Side-chain swaps in a minibinder against a bacterial Roadblock/LC7 domain-containing protein

The binder covers a surface of helices and loops on its target, a bacterial Roadblock/LC7 domain-containing protein. Arginine and lysine lie at one end, leucines, tyrosines and a glycine fill the middle, and loops bearing phenylalanine and asparagine form the other end.

Target sequence: MNHKKQQYIMPTPGGAYYLVQDGSDNWRKNVLKCLFSAKKSLPLNHETLSKIFETGNKENLQYKIEKCKQLKLIQVIDEEVSAPAGQLEESLNQFIAKFSQIGHVLLSDSQGFCITNHGFPHEMSEEISVLSADIAIMHKRRAVNINKKLSLNSQAWSIVDASGNSCLGFWPININNEVFVLTIEGVPFFNQAAMVSLVWTLYLRYGNK

Starting binder, 68 residues: MRVIIRLRGDNVIVTLITDKGDEIEIIADKDDPEELEAISFLTGFYIAIEYNKNGPITVTVEFIDENN

The binder meets this surface mainly through its first helix and third strand. All structures and effects on binding come from computer prediction, so they are plausible estimates and not measurements. Each variant is built on the best design so far, called the reference, and compared with it.

What does N52Q do to the starting design? In the binder's helix, N52 rests against target V187 and hydrogen bonds to the backbone of P188.

Prediction: Binding is expected to stay about the same, and the reference stands. Glutamine keeps the hydrogen bond and lies against target P188 and F189 instead of V187, apparently an even trade.

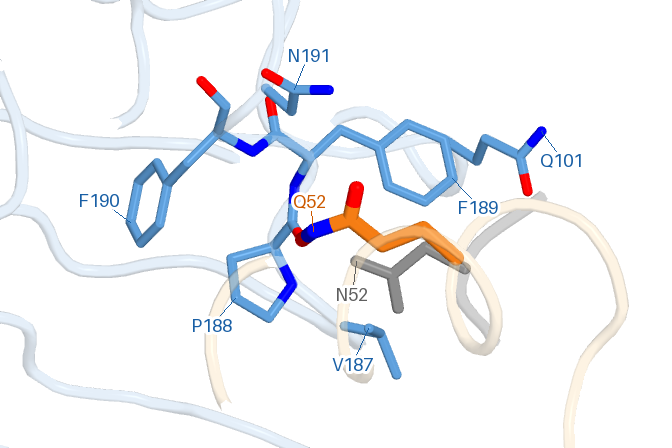
N52Q near target V187, P188 and F189, with the old side chain gray, the new one orange and target residues blue. Only one of the repeated predictions is pictured each time, with dashes for its possible hydrogen bonds; the discussion ignores those that don't recur across predictions.

How does A38F+L42F fare? Both sites are in the binder's helix, where A38 touches target Y18 and L71, and L42 touches G14, L71 and L73.

Prediction: The pair is predicted to impair binding and is dropped. The variant cannot be placed reliably on the target. Two rings a helical turn apart may crowd this patch, though either swap alone could be responsible.

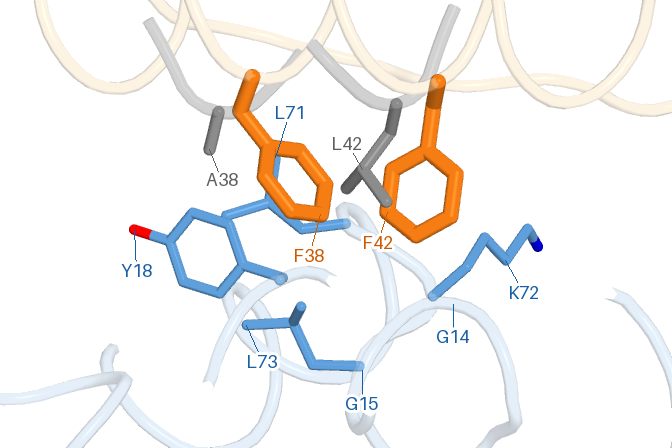
A38F+L42F beside target G14, Y18, L71 and L73.

What follows from I27Y+D32V? I27, on the binder's third strand, lies against target Q70 and shares a backbone hydrogen bond with it. D32, in a binder loop, forms a salt bridge with target R28.

Prediction: This variant is inferior by the score and is set aside. Its position on the target is uncertain. Valine cannot form the salt bridge, which is a plausible cost, but the bulkier tyrosine may also matter.

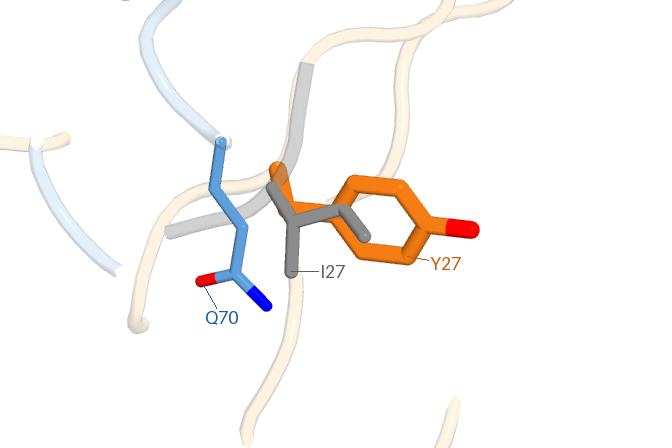
I27Y next to target Q70.

What is the effect of I39K+F41Y in the binder's helix? I39 only grazes target L71, while F41 sits against Y18, Q21 and N153.

Prediction: The swaps are predicted to diminish binding greatly, and neither is kept. No dependable bound arrangement emerges. Lysine may put a charge where the binder's own fold needs a nonpolar group, or the tyrosine hydroxyl may not fit the interface.

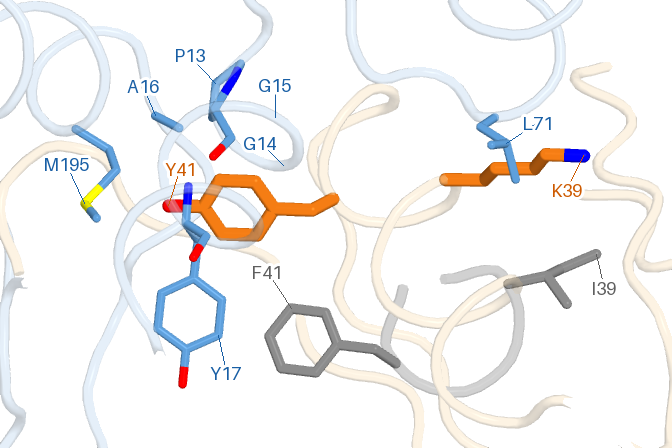
I39K+F41Y laid onto the earlier design's pose, with target P13, G14, Y17 and L71.

Where does Y46S+I49N rank? In the binder's helix, Y46 makes glancing contact with target K72 and N191, and I49 leans on N191.

Prediction: It is about level by the score, so the starting design remains the reference. S46 still brushes target N191, and N49 touches F189. Elsewhere, binder E34 gains a hydrogen bond to target N26, while contacts with target L71, P13 and V187 lapse. The large side chains at 46 and 49 seem dispensable.

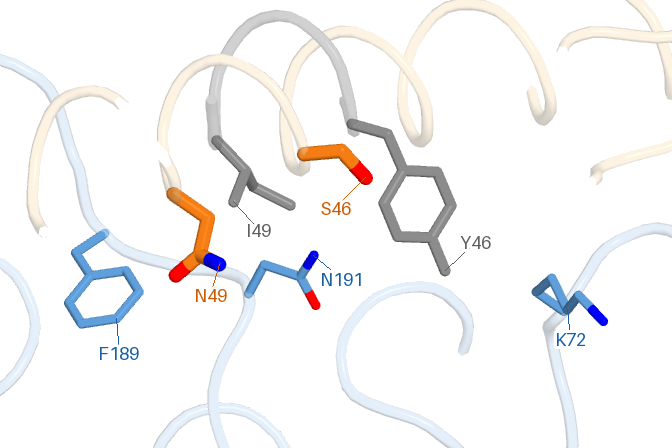
Y46S+I49N with target K72, F189 and N191.

What happens with F45V? Midway along the binder's helix, F45 nestles among target P13, G14, Y17, F190 and N191.

Prediction: F45V is predicted to impair binding, so phenylalanine stays. The complex is too uncertain to show new contacts, but a short, branched valine probably cannot fill the space that the ring occupies.

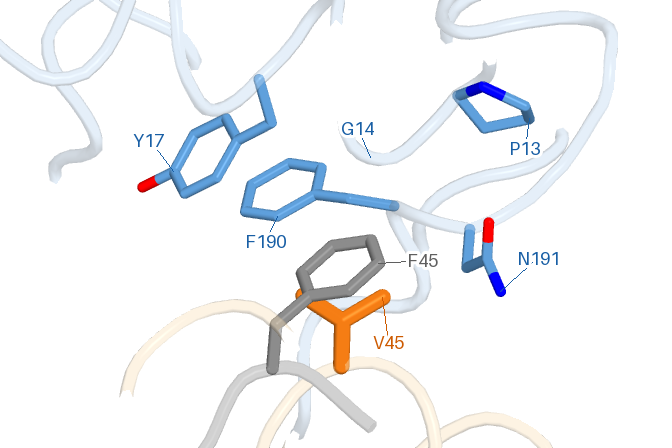
F45V among target P13, G14, Y17, F190 and N191.

How does F45W+N52A compare? Binder F45 occupies the pocket just described, and N52 contacts target V187 and the backbone of P188.

Prediction: The pair is predicted to improve binding and becomes the reference. W45 touches the same target residues as phenylalanine, while A52 gives up the asparagine's contacts and rests on F189. The larger ring may fill the pocket more fully, but the gain cannot be assigned to either swap alone.

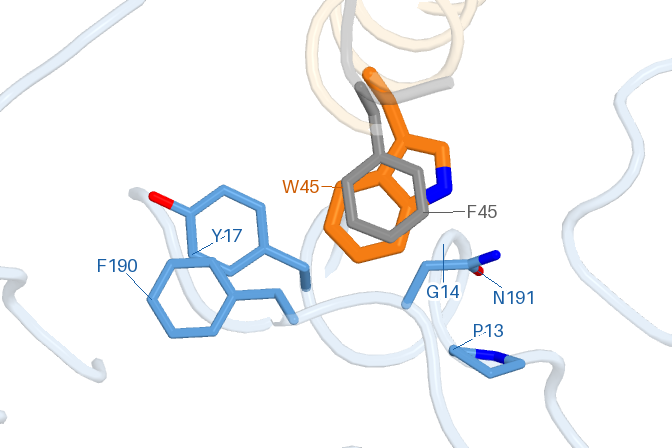
F45W surrounded by target P13, G14, Y17, F190 and N191.

What comes of E25W+W45T? In this reference, E25 on the binder's third strand only skims target Q70 and K72, and W45 fills the pocket between G14, Y17 and F190.

Prediction: By the score the variant is far inferior, and it is discarded. It has no trustworthy placement. Taken with F45V, this suggests that position 45 needs a large ring, although the new tryptophan on the strand may add to the loss.

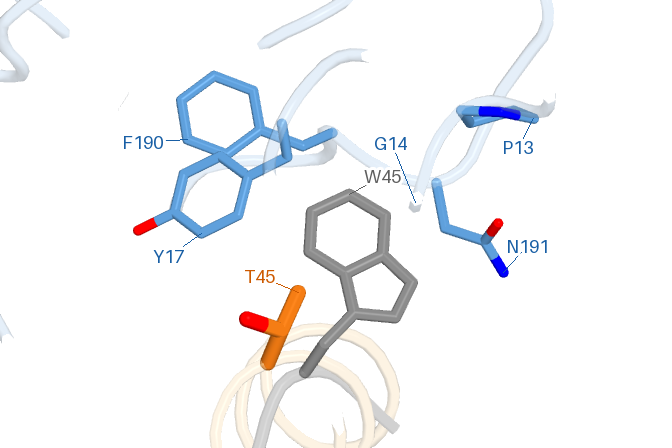
W45T with target P13, G14, Y17, F190 and N191.

What does E35K do? Early in the binder's helix, E35 forms salt bridges with target R28 and K67 and also touches L71.

Prediction: This single swap is predicted to diminish binding sharply and is not retained. No reliable complex is available to inspect, but the likely cause is electrostatic, since a positive side chain would face positive target residues that previously paired with an acid.

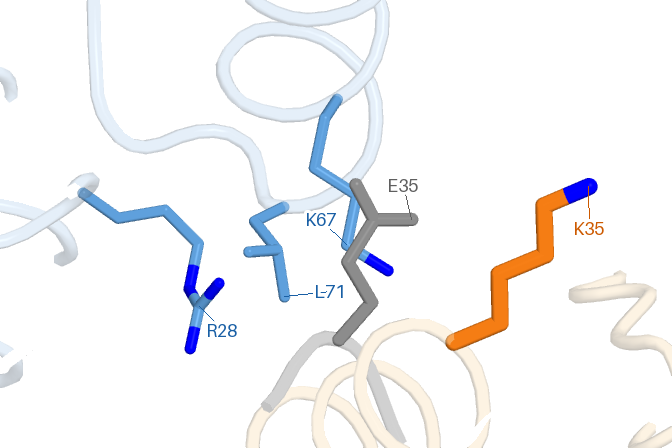
E35K near target R28, K67 and L71.

How does the design respond to I49S? Binder I49, a helical turn beyond W45, lies against target N191.

Prediction: I49S is predicted to boost binding greatly and gives the new reference. Serine still touches target N191 and now hydrogen bonds to it, as does binder W45. Binder E37 gains a hydrogen bond to target Y18 and is no longer close to the like-charged D22. The backbone of binder A52 bonds to target Q101, while binder L42 loses touch with L71 and L73. These scattered changes suggest that a smaller side chain lets the helix settle differently against the target.

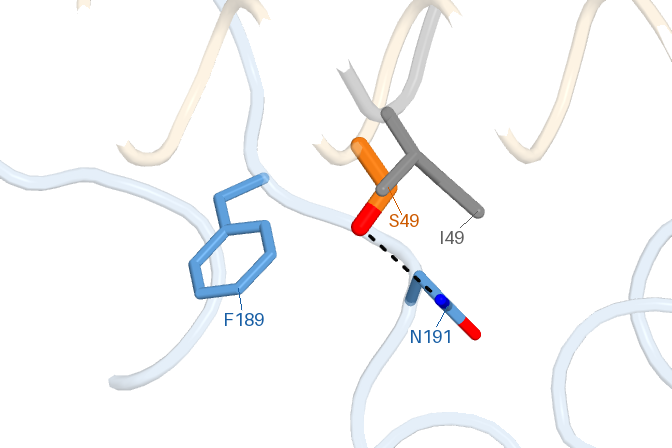
I49S beside target F189 and N191.

What is expected of F41M+A52K? Binder F41 now contacts target Y17, Y18 and Q21, and A52 touches F189 while bonding through its backbone to Q101.

Prediction: Together they are predicted to impair binding severely, and the reference holds. M41 keeps the target tyrosines but loses Q21. K52 spreads over target S100, Q101, P188 and F189 without the backbone bond. Binder E37, W45 and S49 lose their hydrogen bonds, and E37 is again near target D22. Either swap may undo the seating that came with I49S.

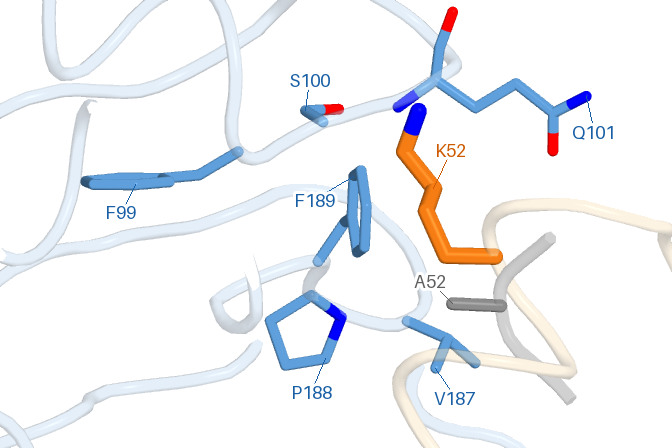
A52K with target S100, Q101, P188 and F189.

How does E35D+L42M turn out? In the binder's helix, E35 pairs with target R28 and K67 and touches L71, while L42 now rests only on G14.

Prediction: The variant is superior by the score and takes over as the reference. D35 retains the salt bridges and lies against target K67 instead of R28 and L71. M42 reaches target K72 and L73 as well as G14. Flexible methionine may follow this surface more closely than leucine, though the shorter acid could also contribute.

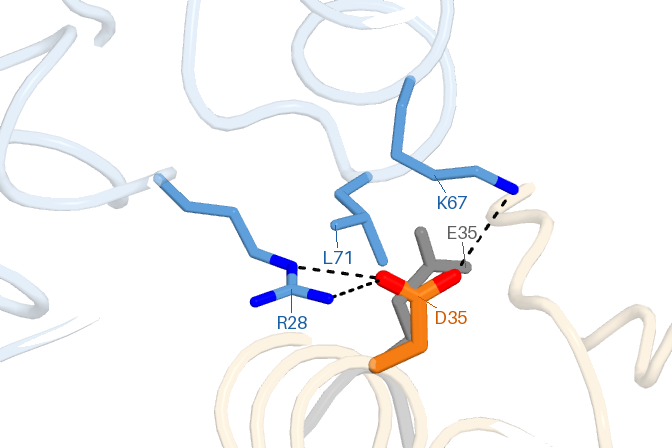
E35D beside target R28, K67 and L71.

What difference does A38I make? The methyl group of binder A38 sits against target Y18 and L71.

Prediction: Computed binding hardly changes, and alanine stays. Isoleucine adds contacts with target R28 and L73, and binder E34 and D35 pick up N26 and L71, respectively. However, binder E37 leaves target Y18 for a hydrogen bond with N153. The gains and losses may cancel.

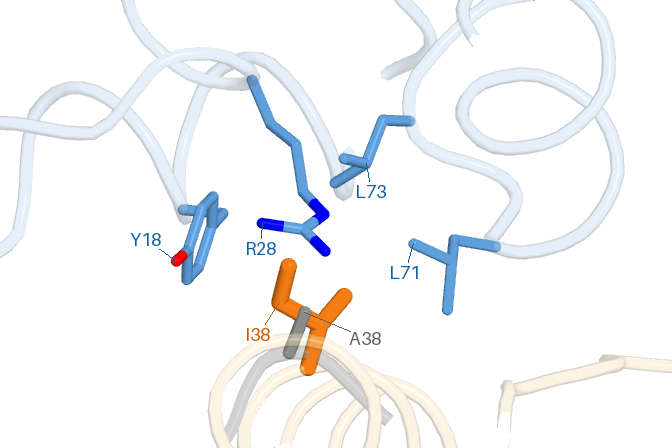
A38I among target Y18, R28, L71 and L73.

And what of E25D? E25, on the binder's third strand, has only faint contact with target Q70 and K72.

Prediction: The score is essentially unchanged, and the swap is not adopted. Aspartate is just as marginal to the interface, so the length of this acid probably matters little.

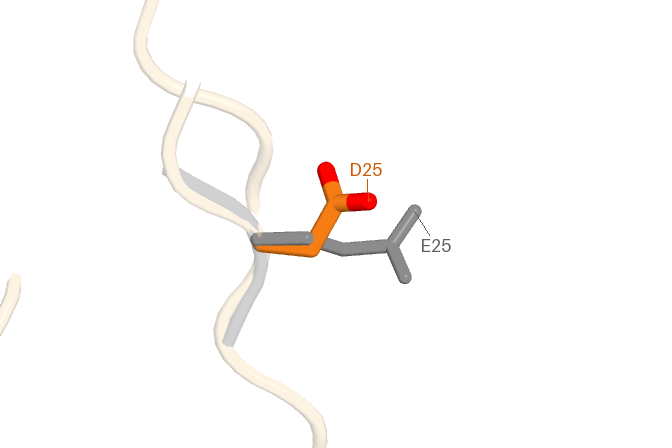
E25D, with no target residue near enough to be drawn.

Where does D35W+A38T land? Binder D35 forms salt bridges with target R28 and K67, and A38 touches Y18 and L71.

Prediction: The pair is predicted to diminish binding and is left behind. W35 finds no lasting target contact, while T38 keeps the alanine's partners and adds a hydrogen bond to R28. Binder D29 takes up a salt bridge with target K67, and binder W45 loses its hydrogen bond to N191. Removal of the acid at 35 is the likeliest cost, in line with E35K, but the threonine is not tested alone.

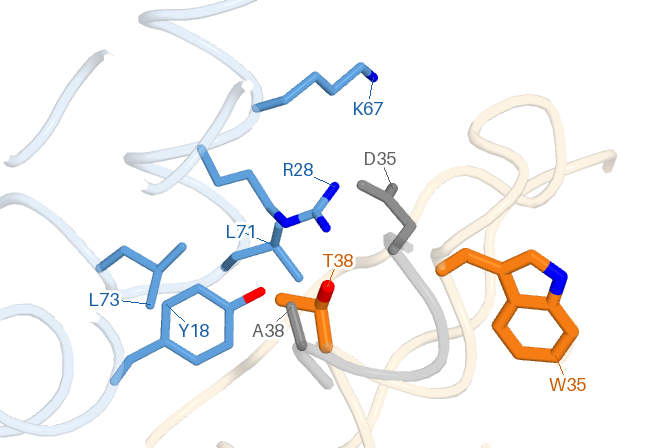
D35W+A38T with target Y18, R28, K67 and L71.

What results from S49A? Binder S49 touches target N191 and hydrogen bonds to it.

Prediction: Modelled binding is about equal, and serine remains. Alanine keeps the contact without the hydrogen bond. This suggests that the benefit of I49S owes more to small size than to the hydroxyl. It also fits the larger, polar asparagine bringing no gain alongside Y46S.

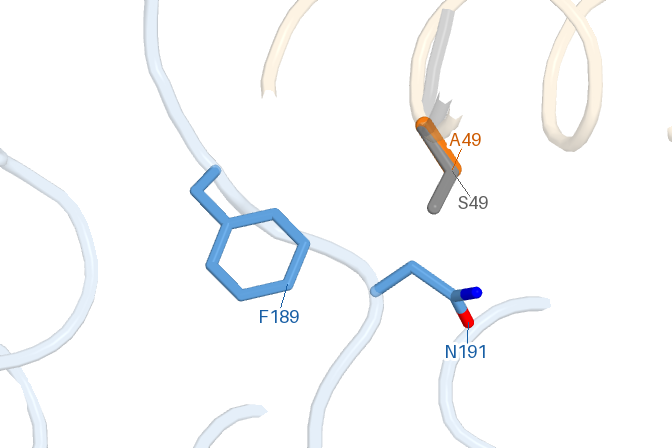
S49A near target F189 and N191.

How does W45F+A52S perform? Binder W45 fills its pocket and hydrogen bonds to target N191, while A52 touches F189 and makes a backbone bond to Q101.

Prediction: The variant roughly ties by the score, leaving the reference in place. F45 keeps the pocket contacts but lacks the hydrogen bond. S52 keeps the alanine's contacts and adds a hydrogen bond to the backbone of target P188. Either ring seems acceptable, although the swaps could be offsetting each other.

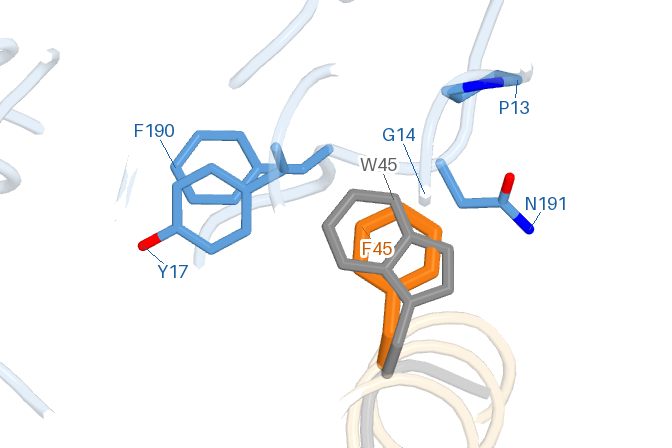
W45F among target P13, G14, Y17, F190 and N191.

The best design overall carries E35D+L42M+F45W+I49S+N52A. It is far superior to the start by the score, and its interface is predicted with confidence.

Final sequence: MRVIIRLRGDNVIVTLITDKGDEIEIIADKDDPEDLEAISFMTGWYIASEYAKNGPITVTVEFIDENN

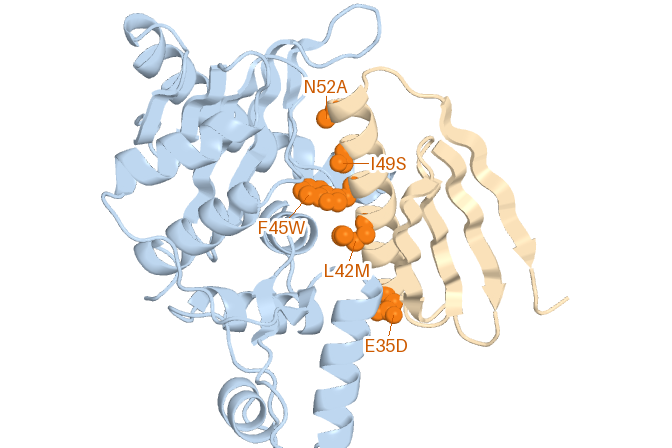
The whole final complex, with the target pale blue, the binder pale orange and side chains that differ from the start as orange spheres.

For this target, the predictions favor a binder helix that is acidic at its start, aromatic in the middle and compact where it meets the target's loops. Binder D32, E34 and D35 pair with target R28, and position 35, as aspartate or glutamate, also reaches K67. Tryptophan or phenylalanine at 45 fills the pocket of target P13, G14, Y17, F190 and N191. Position 49 does best with a small residue, serine or alanine, against target N191.

Around these, the favored design has F41 against the target's tyrosines, M42 reaching target K72 and L73, and alanine at 38 and 52, though isoleucine at 38 and neutral polar residues at 52 appear tolerated. Further modelled contacts join binder I26 and I27 to target L71 and Q70, and binder E37, Y51 and K53 to target Y18, N165 and F189, respectively.

The predictions argue most directly against lysine at 35, a small branched residue at 45 and isoleucine at 49. They also disfavor A38F+L42F, I27Y+D32V, I39K+F41Y, E25W+W45T, F41M+A52K and D35W+A38T, though these warnings apply to the pairs and do not single out either member.